# Seventeen trials of a nanobody against a cyclophilin-like domain protein

The target is a cyclophilin-like domain-containing protein from the TACK group.

Target sequence: MKTAKEGECIIEISTASQESFRIRLLRAVAPLTVSQIMRKLPLKSTVIIHEGKMYIPLDVDAKMDKTVKKAARGDVTYSTISKSMVIYMKDSEIQKPEIKLGQALDIDELSKMKSGTSIILRGECK

Starting nanobody, numbered sequentially along the chain: QVQLQESGGGLVQAGGSLRLSCAASGTIYIILLMGWYRQAPGKERELVAGIFGGRKKIYADSVKSRFTISRDNAKNTVYLQMNSLKPEDTAVYYCAAIVSLRNVTSYWGQGTQVTVSS

A model of the two together, with the target as the first chain:
């Protein structure tokens, strides 16, 4: 018989150097936004790093999911203003509310990534 | 496919100003970000300024208050007004555009040299 699932989706972020990093998105937290993100995968994108935040541009029609105004290191959000998934590399106040999605599983390794790096996002939900 | 045409670089004395332009052409559906990176000799490429979604502007701390990024959405063109230039601003400046088609793809210009003499 099957085990109960947490409604989680895992995205693997990989680079040309074949490093990979994982983030966990939680459907219960942001069901509409997570669903739209997962439907776009696999996806090529580019990392932009600024002020302790990693922006991964992707365009989804983010709607009525709940927003937050604070983020801790490792938090993953979606910003409708920047049209990006945002991974926080340090604790931050969020100027315009963003949709909380989940957590980076490899934040220390992710934090070493350079701005401008091309990446591929692949993932599946359980 | 997207092509980026940069212009406006050159030689200028410290304290002077330059305005860089970057026009995007070709098959363009959605521009997620346009902006500028720079690379000085012996240093890594760094973000200078960018506009997300044509609205949110970001700036490197080293250029904040001196540089202004703007975008003309009708022309798919981004401008970087660089005032109070310093010798440490000397670099090749690259325009970048992140475009959504089926995938999100980044495009880069060939770069334009900015040289600030003391």
């Amino acid at each position: 018989m099957k085990t109960a699932k947490e409604g989680e989706c895992i995205i693997e972020i990989s680079t040309a150097s074949q490093e990979s990093f994982r983030i966990r998105l939680l459907r219960a937290v942001a069901p509409l936004t997570v669903s739209q993100i997962m439907r776009k995968l696999p996806l090529k994108s580019t990392v932009i790093i600024h002020e302790g935040k990693m922006y991964i541009p992707l365009d989804v029609d983010a709607k009525m999911d709940k927003t937050v105004k604070k983020a801790a290191r490792g938090d993953v959000t979606y910003s409708t203003i920047s049209k990006s998934m945002v991974i926080y590399m340090k604790d931050s106040e969020i100027q315009k509310p963003e949709i909380k999605l989940g957590q980076a599983l490899d934040i220390d390794e992710l934090s070493k990534m350079k701005s401008g790096t091309s990446i591929i996002l692949r993932g599946e939900c359980k | 496919q997207v092509q980026l045409q940069e212009s406006g670089g050159g030689l200028v004395q410290a304290g002077g100003s330059l305005r860089l332009s970057c026009a995007a052409s070709g098959t363009i559906y959605i521009i997620l970000l346009m902006g500028w990176y720079r690379q000085a000799p012996g240093k890594e490429r760094e973000l200078v300024a960018g506009i997300f979604g044509g609205r949110k502007k970001i700036y490197a701390d080293s250029v904040k208050s001196r540089f202004t990024i703007s975008r003309d959405n009708a022309k798919n063109t981004v401008y970087l007004q660089m005032n109070s230039l310093k010798p440490e601003d000397t670099a090749v400046y690259y325009c970048a555009a992140i475009v959504s088609l089926r995938n999100v793809t980044s495009y880069w210009g060939q770069g334009t040299q900015v040289t600030v003499s003391s």

Every structure and binding effect described here was computed, and none has been measured in a laboratory.

Trial 1. The replacement is L33K, in CDR1 of the binder. Leu33 packs against the target's Ile48. The L33K mutant is predicted to bind the target less avidly than the template, which stays as it was. The model cannot place Lys33 with confidence, so no new contact can be credited to it. A likely reason is that a charged side chain is a poor partner for the greasy isoleucine that Leu33 was covering.

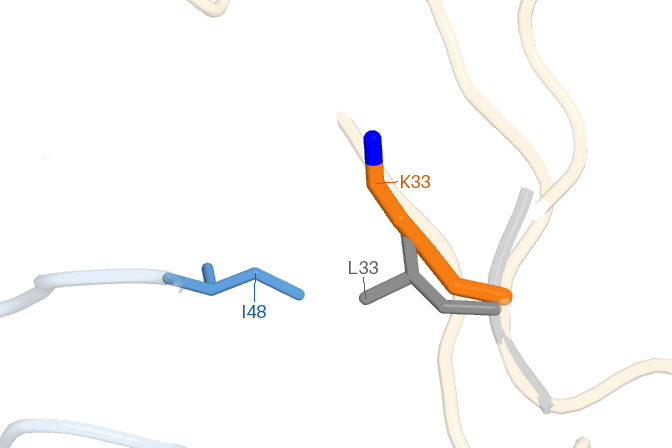
L33K in close-up, with the old side chain in gray, the new one in orange and the target's Ile48 in blue. The close-ups each come from a single predicted structure, whose polar contacts are dashed; only those that persist from model to model count as bonds in the text.

Trial 2. The replacement is I30N, also in CDR1. Ile30 makes only slight contact with the target's Asp59. The binder with I30N is expected to bind the target more avidly than the template, and Asn30 is carried forward. The contacts do not explain the gain: Asn30 has no lasting contact of its own in this model, and the binder's Leu32 loses its packing on the target's Pro57. Perhaps a polar side chain is simply more at ease than a greasy one near an acidic residue.

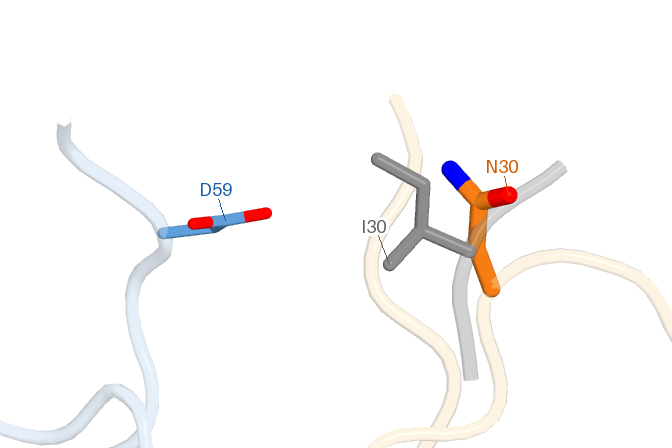
I30N in close-up, with the target's Asp59.

Trial 3. The replacement is V104I, in CDR3. Val104 packs on the target's Ser45 and Pro57, and its backbone hydrogen-bonds with the backbone of the target's Lys44. With V104I applied, binding to the target is presumably enhanced, and Ile104 joins Asn30 in the template. Ile104 keeps all of these contacts and adds packing on the target's Leu43. Elsewhere, the binder's Ser100 now packs on and hydrogen-bonds to the target's Asp59, while Leu32 loses contact with the target's Lys83. The slightly larger greasy side chain probably covers more of the target's surface.

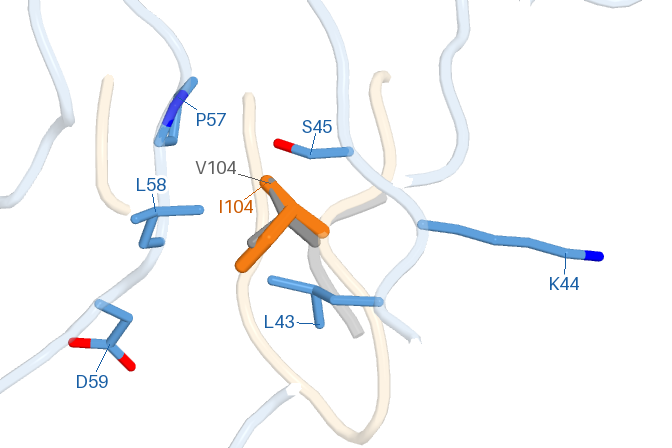
V104I in close-up, with the target's Leu43, Lys44, Ser45, Pro57, Leu58 and Asp59.

Trial 4. The replacement is S106I, in CDR3. Ser106 lightly touches the target's Thr46. The S106I mutant is predicted to bind the target less avidly than the template, so Ser106 is kept. Ile106 does pack on Thr46, and the binder's Leu33 and Ile98 both gain contact with the target's Ile48. Against that, Leu32 and Ser100 lose their contacts with the target's Asp59. The bulkier side chain may gain its own contact at the expense of that neighboring patch.

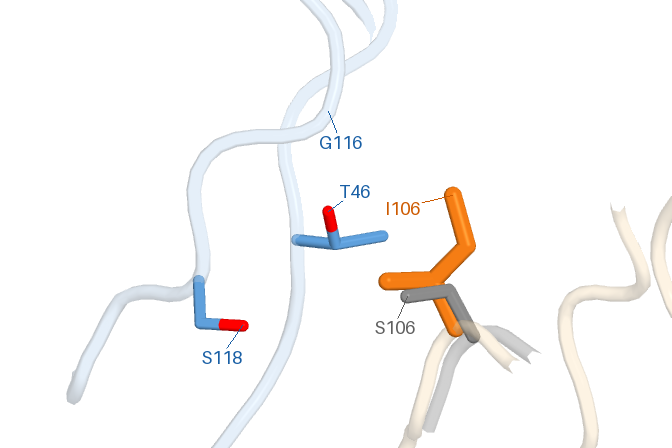
S106I in close-up, with the target's Thr46, Gly116 and Ser118.

Trial 5. The replacement is I98K, in CDR3. Ile98 packs on the target's Thr46 and Pro57. The binder with I98K is expected to bind the target far less avidly than the template, which is unchanged. Lys98 still packs on Thr46 but loses Pro57. The binder's Leu32 and Leu33 pick up the target's Lys83 and Ile48, yet the hydrogen bonds from Tyr37 to the target's Ser115 and from Ser100 to its Asp59 disappear. Putting a charge where a greasy side chain had been packed is the likely cost.

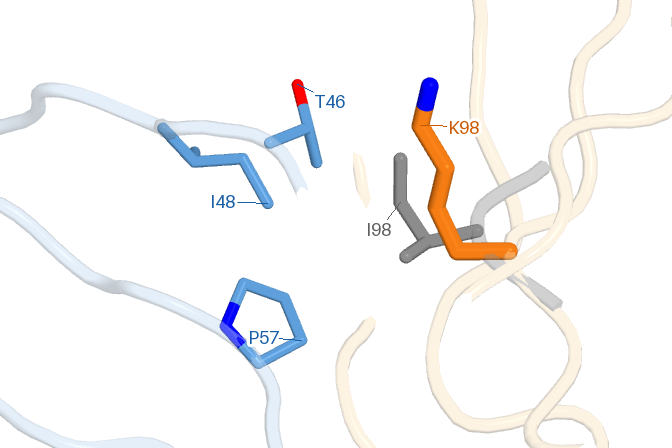
I98K in close-up, with the target's Thr46, Ile48 and Pro57.

Trial 6. The replacement is R55Y, in CDR2. Arg55 of the binder lies at the edge of the interface, just touching the target's Ile81. With R55Y applied, binding to the target is presumably much reduced, and Arg55 stays. Tyr55 packs on Ile81 more fully than the arginine did, so the contacts do not explain the result. The swap also removes a positive charge, but nothing in the model shows that this is the cause.

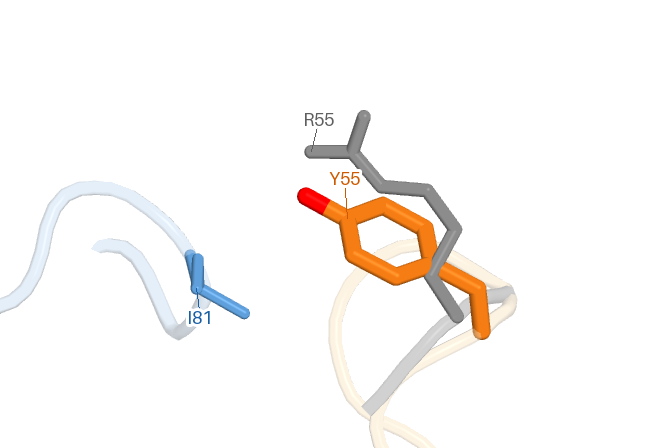
R55Y in close-up, with the target's Ile81.

Trial 7. Two replacements come together, L32N + I98V. Leu32, in CDR1, packs on the target's Asp59, and Ile98, in CDR3, packs on Thr46 and Pro57. The L32N + I98V mutant is predicted to bind the target far less avidly than the template, which keeps both original residues. Asn32 only grazes the target's Pro57, Ser82, Lys83 and Ser84, whereas Val98 holds both of the old contacts. Ser100 also loses its contacts with Asp59, though Leu33 gains Ile48. Both changes shrink greasy surface or remove it, but the trial cannot say which one matters more.

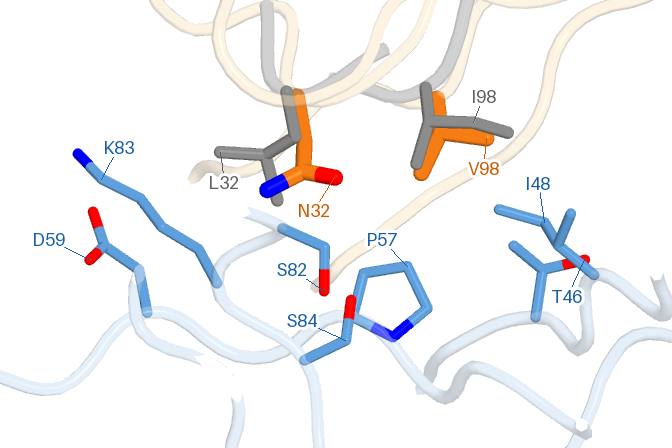
L32N + I98V in close-up, with the target's Thr46, Ile48, Pro57, Asp59, Ser82, Lys83 and Ser84.

Trial 8. The replacement is I58Y, in CDR2. Ile58 packs on the target's His50. The binder with I58Y is expected to bind the target far less avidly than the template, so Ile58 remains. Tyr58 leaves His50 and packs on the target's Ile48 and Ser115 instead. Two framework contacts vanish as well: the hydrogen bond from Tyr37 to Ser115 and the salt bridge from Glu44 to the target's Lys114. The larger aromatic side chain probably does not fit here without disturbing its surroundings.

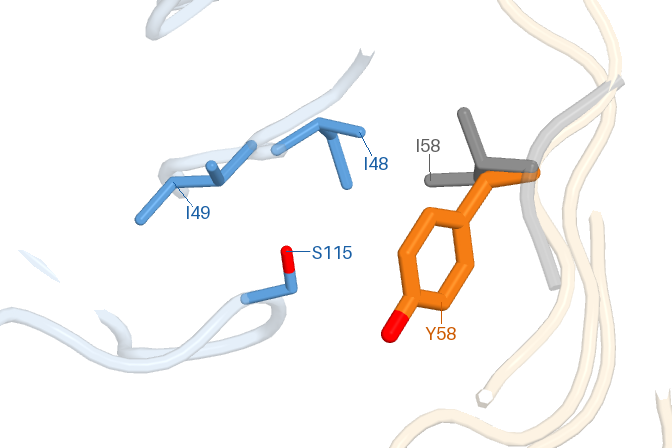
I58Y in close-up, the old binder laid onto the new pose, with the target's Ile48, Ile49 and Ser115.

Trial 9. The replacement is S100H, in CDR3. Ser100 packs on the target's Asp59 and hydrogen-bonds to it. With S100H applied, binding to the target is presumably much reduced, and Ser100 is retained. The position of His100 is too uncertain to assign it any contacts. Histidine could in principle pair with an acid, so the likelier problem is its size in a spot that suits a small hydroxyl side chain.

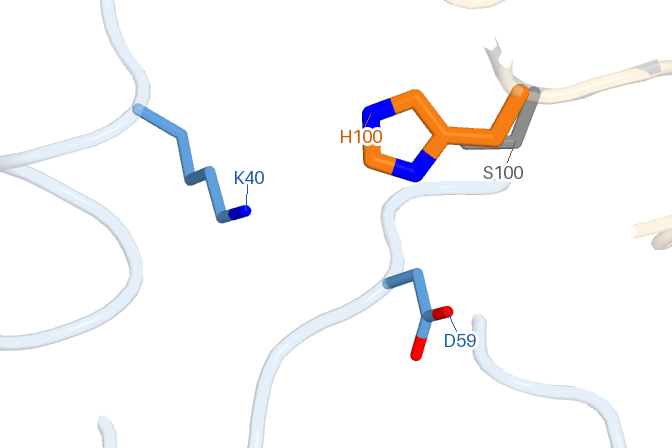
S100H in close-up, with the target's Lys40 and Asp59.

Trial 10. The replacement is N103Y, in CDR3. The side chain of Asn103 hydrogen-bonds to the backbone of the target's Lys44 and packs on that residue. The N103Y mutant is predicted to bind the target far less avidly than the template, which keeps Asn103. Tyr103 has no reliable placement in the model. Tyrosine is much bulkier and lacks the amide group of asparagine, so it probably cannot replace that bond in the same space.

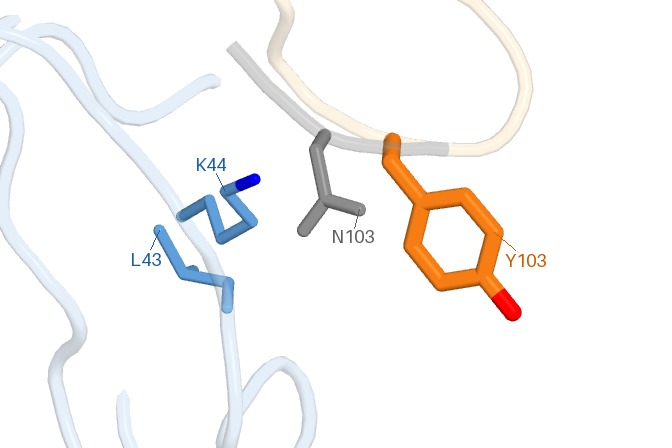
N103Y in close-up, with the target's Leu43 and Lys44.

Trial 11. The replacement is L32F, in CDR1. Leu32 packs on the target's Asp59. The binder with L32F is expected to bind the target less avidly than the template, so Leu32 stays. Phe32 itself reaches more of the target, packing on Pro57, Asp59 and Lys83, and both Leu33 and Ile98 gain Ile48. In exchange, Ile98 loses Pro57, Ser100 loses its hydrogen bond to Asp59, and the binder's Lys56 leaves the target's Ile81 and sits close to Lys53, another positive charge. The larger ring probably costs its neighbors more than it gains.

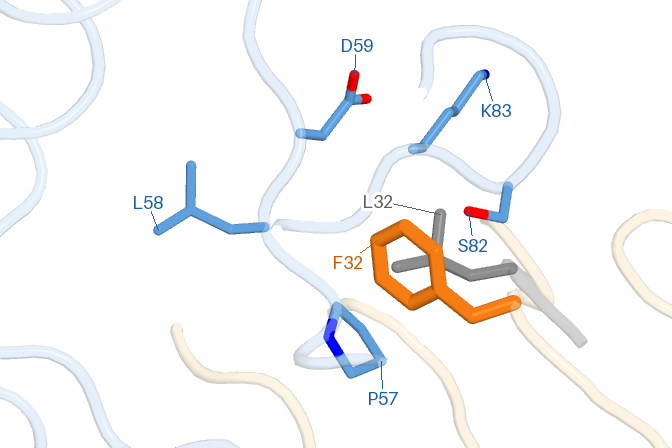
L32F in close-up, with the target's Pro57, Leu58, Asp59, Ser82 and Lys83.

Trial 12. Two replacements come together, L33F + K56L. Leu33, in CDR1, makes slight contact with the target's Ile48, and Lys56, in CDR2, packs on Ile81. With L33F + K56L applied, binding to the target is presumably greatly enhanced, and both join Asn30 and Ile104 in the template. Phe33 now packs firmly on Ile48, and Leu56 keeps its place on Ile81. Ile98 also gains Ile48, and Ser106 gains a hydrogen bond to Thr46. Both new side chains suit greasy isoleucines, but the trial does not separate their shares.

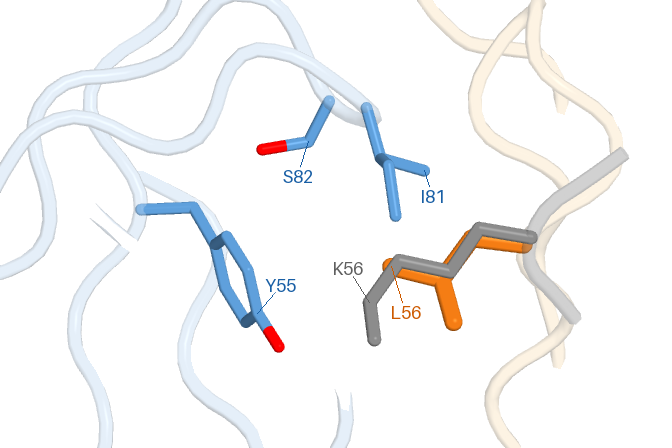
K56L in close-up, with the target's Tyr55, Ile81 and Ser82.

Trial 13. Two replacements come together, F52W + I104T. Phe52, in CDR2, packs on the target's Ile48, Tyr55 and Ser82. Ile104, in CDR3, packs on Leu43, Ser45, Pro57 and Leu58 and pairs with Lys44 backbone to backbone. The F52W + I104T mutant is predicted to bind the target far less avidly than the template, which is unchanged. Trp52 keeps its packing and adds a hydrogen bond to the backbone of Ser82. Thr104 keeps the backbone pairing but loses Leu43 and Leu58, and hydrogen bonds from Asn30 and Ser100 to Asp59 and from the backbone of Tyr59 to His50 are lost. The smaller, more polar threonine is a plausible culprit, though tryptophan's part cannot be excluded.

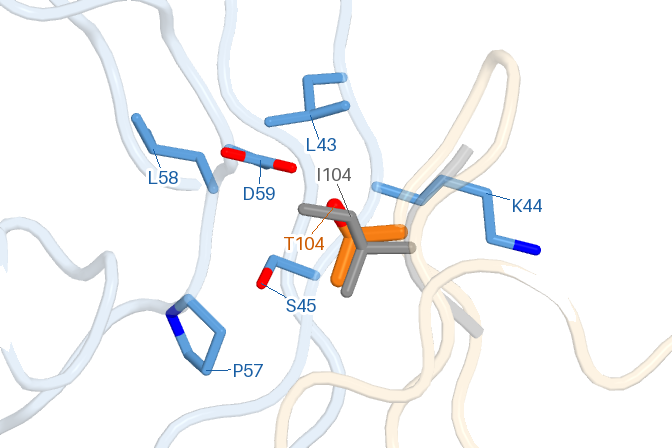
I104T in close-up, with the target's Leu43, Lys44, Ser45, Pro57, Leu58 and Asp59.

Trial 14. The replacement is I58Q, in CDR2. Ile58 packs on the target's His50. The binder with I58Q is expected to bind the target far less avidly than the template, so Ile58 stays. Gln58 still packs on His50 and even hydrogen-bonds to the target's Tyr55, while Leu32 and Leu47 gain Pro57 and His50. The only contact lost is Tyr37 packing on Ser115. The contacts alone therefore do not account for so large a drop; a polar amide may be costly in a place that favors a greasy side chain.

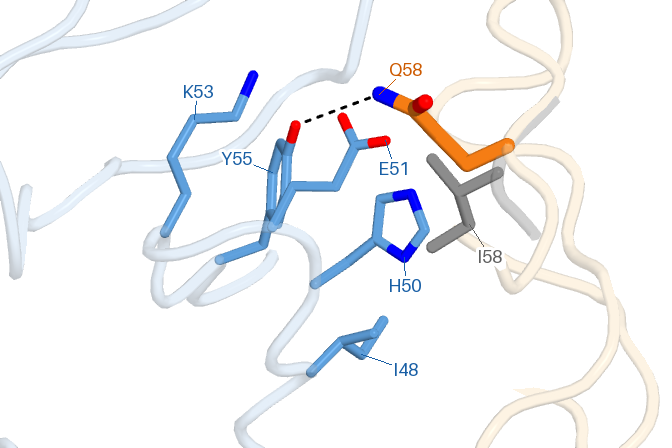
I58Q in close-up, with the target's Ile48, His50, Glu51, Lys53 and Tyr55.

Trial 15. Two replacements come together, L56H + I58L, both in CDR2. Leu56 packs on the target's Ile81, and Ile58 packs on His50. With L56H + I58L applied, binding to the target is presumably maintained, and the template is left as it was. His56 still packs on Ile81, and Leu58 holds His50 while adding Tyr55. Ile104 loses Leu43, and Ser106 loses its hydrogen bond to Thr46. Leucine is about as greasy as isoleucine, which may be why position 58 accepts it, though one change could be masking the other.

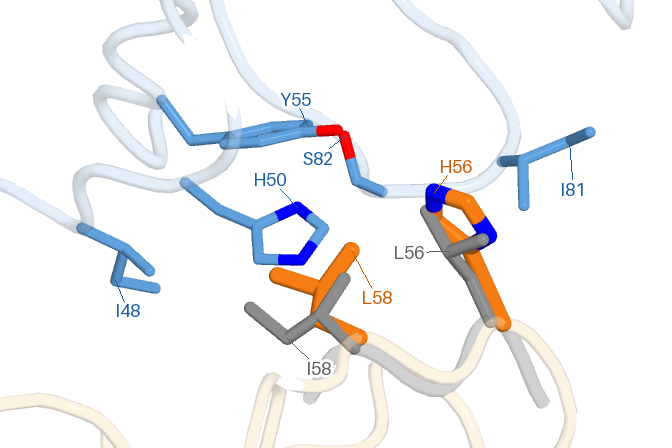
L56H + I58L in close-up, with the target's Ile48, His50, Tyr55, Ile81 and Ser82.

Trial 16. The replacement is F33E, in CDR1. Phe33 packs on the target's Ile48. The F33E mutant is predicted to bind the target far less avidly than the template, which keeps Phe33. The model gives Glu33 no dependable position. As with lysine at this site, a charged side chain is probably a poor match for Ile48.

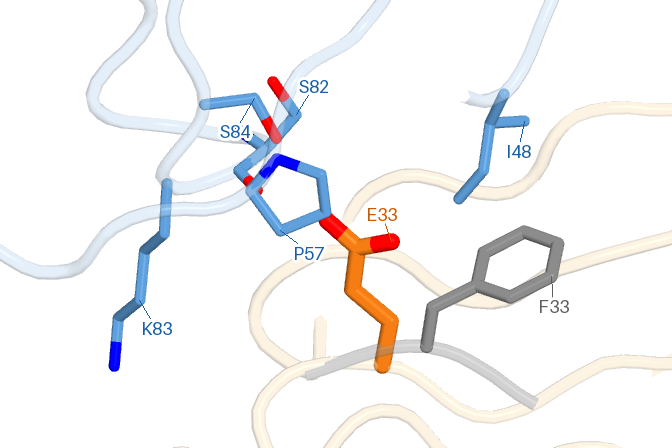
F33E in close-up, with the target's Ile48, Pro57, Ser82, Lys83 and Ser84.

Trial 17. The replacement is S106Y, in CDR3. Ser106 packs on the target's Thr46 and hydrogen-bonds to it. The binder with S106Y is expected to bind the target less avidly than the template, so Ser106 stays. Tyr106 packs on Thr46 and Gly116 but loses the hydrogen bond to Thr46. Tyr37 also loses its bond to Ser115, and Asn103 its bond to the backbone of Lys44. The added bulk probably upsets a well-fitted neighborhood.

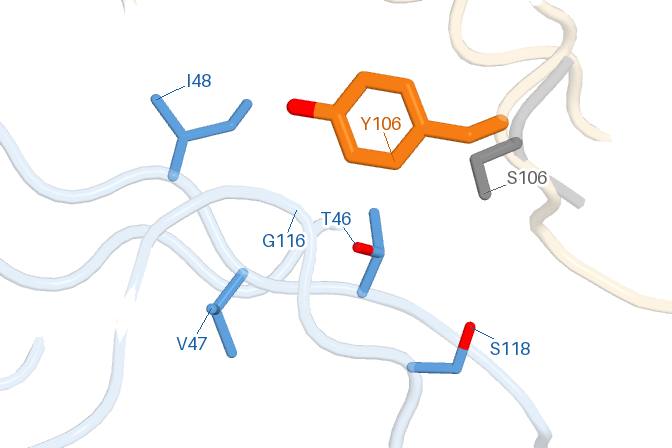
S106Y in close-up, with the target's Thr46, Val47, Ile48, Gly116 and Ser118.

The overall best design is therefore the template from trial 12, carrying I30N + L33F + K56L + V104I. It is predicted to bind far more avidly than the starting nanobody.

Final sequence: QVQLQESGGGLVQAGGSLRLSCAASGTIYNILFMGWYRQAPGKERELVAGIFGGRLKIYADSVKSRFTISRDNAKNTVYLQMNSLKPEDTAVYYCAAIVSLRNITSYWGQGTQVTVSS

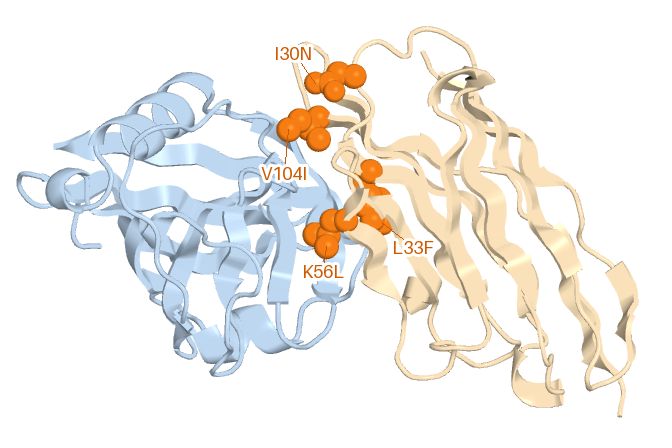
The whole final complex, with the target in pale blue, the binder in pale orange and the side chains that differ from the start as orange spheres.

What the predictions favor for this target is a greasy center with small polar contacts around it. Position 33 should carry an uncharged, greasy side chain against Ile48; phenylalanine is the best seen, though it arrived together with K56L, and both lysine and glutamate do worse. Position 98 favors isoleucine over lysine, with valine unresolved. Position 104 favors isoleucine against Leu43, Ser45, Pro57 and Leu58, and position 58 favors isoleucine, or probably leucine, against His50, but not tyrosine or glutamine. Position 32 favors leucine over phenylalanine, and probably over asparagine. Position 56 seems more forgiving, since leucine and histidine both pack on Ile81.

Around that center, the predictions favor keeping Ser100 at Asp59, Asn103 at the backbone of Lys44 and Ser106 at Thr46, where every larger side chain tried does worse. Asparagine is preferred to isoleucine at position 30, and arginine to tyrosine at position 55, for reasons the contacts leave open. The salt bridges from Glu44 to Lys114 and from Lys64 to Glu51 look worth keeping, although neither residue was varied. The main things to avoid are charge facing Ile48 or Pro57 and extra bulk in the tight polar spots of CDR3, even when the new side chain appears to gain contacts of its own.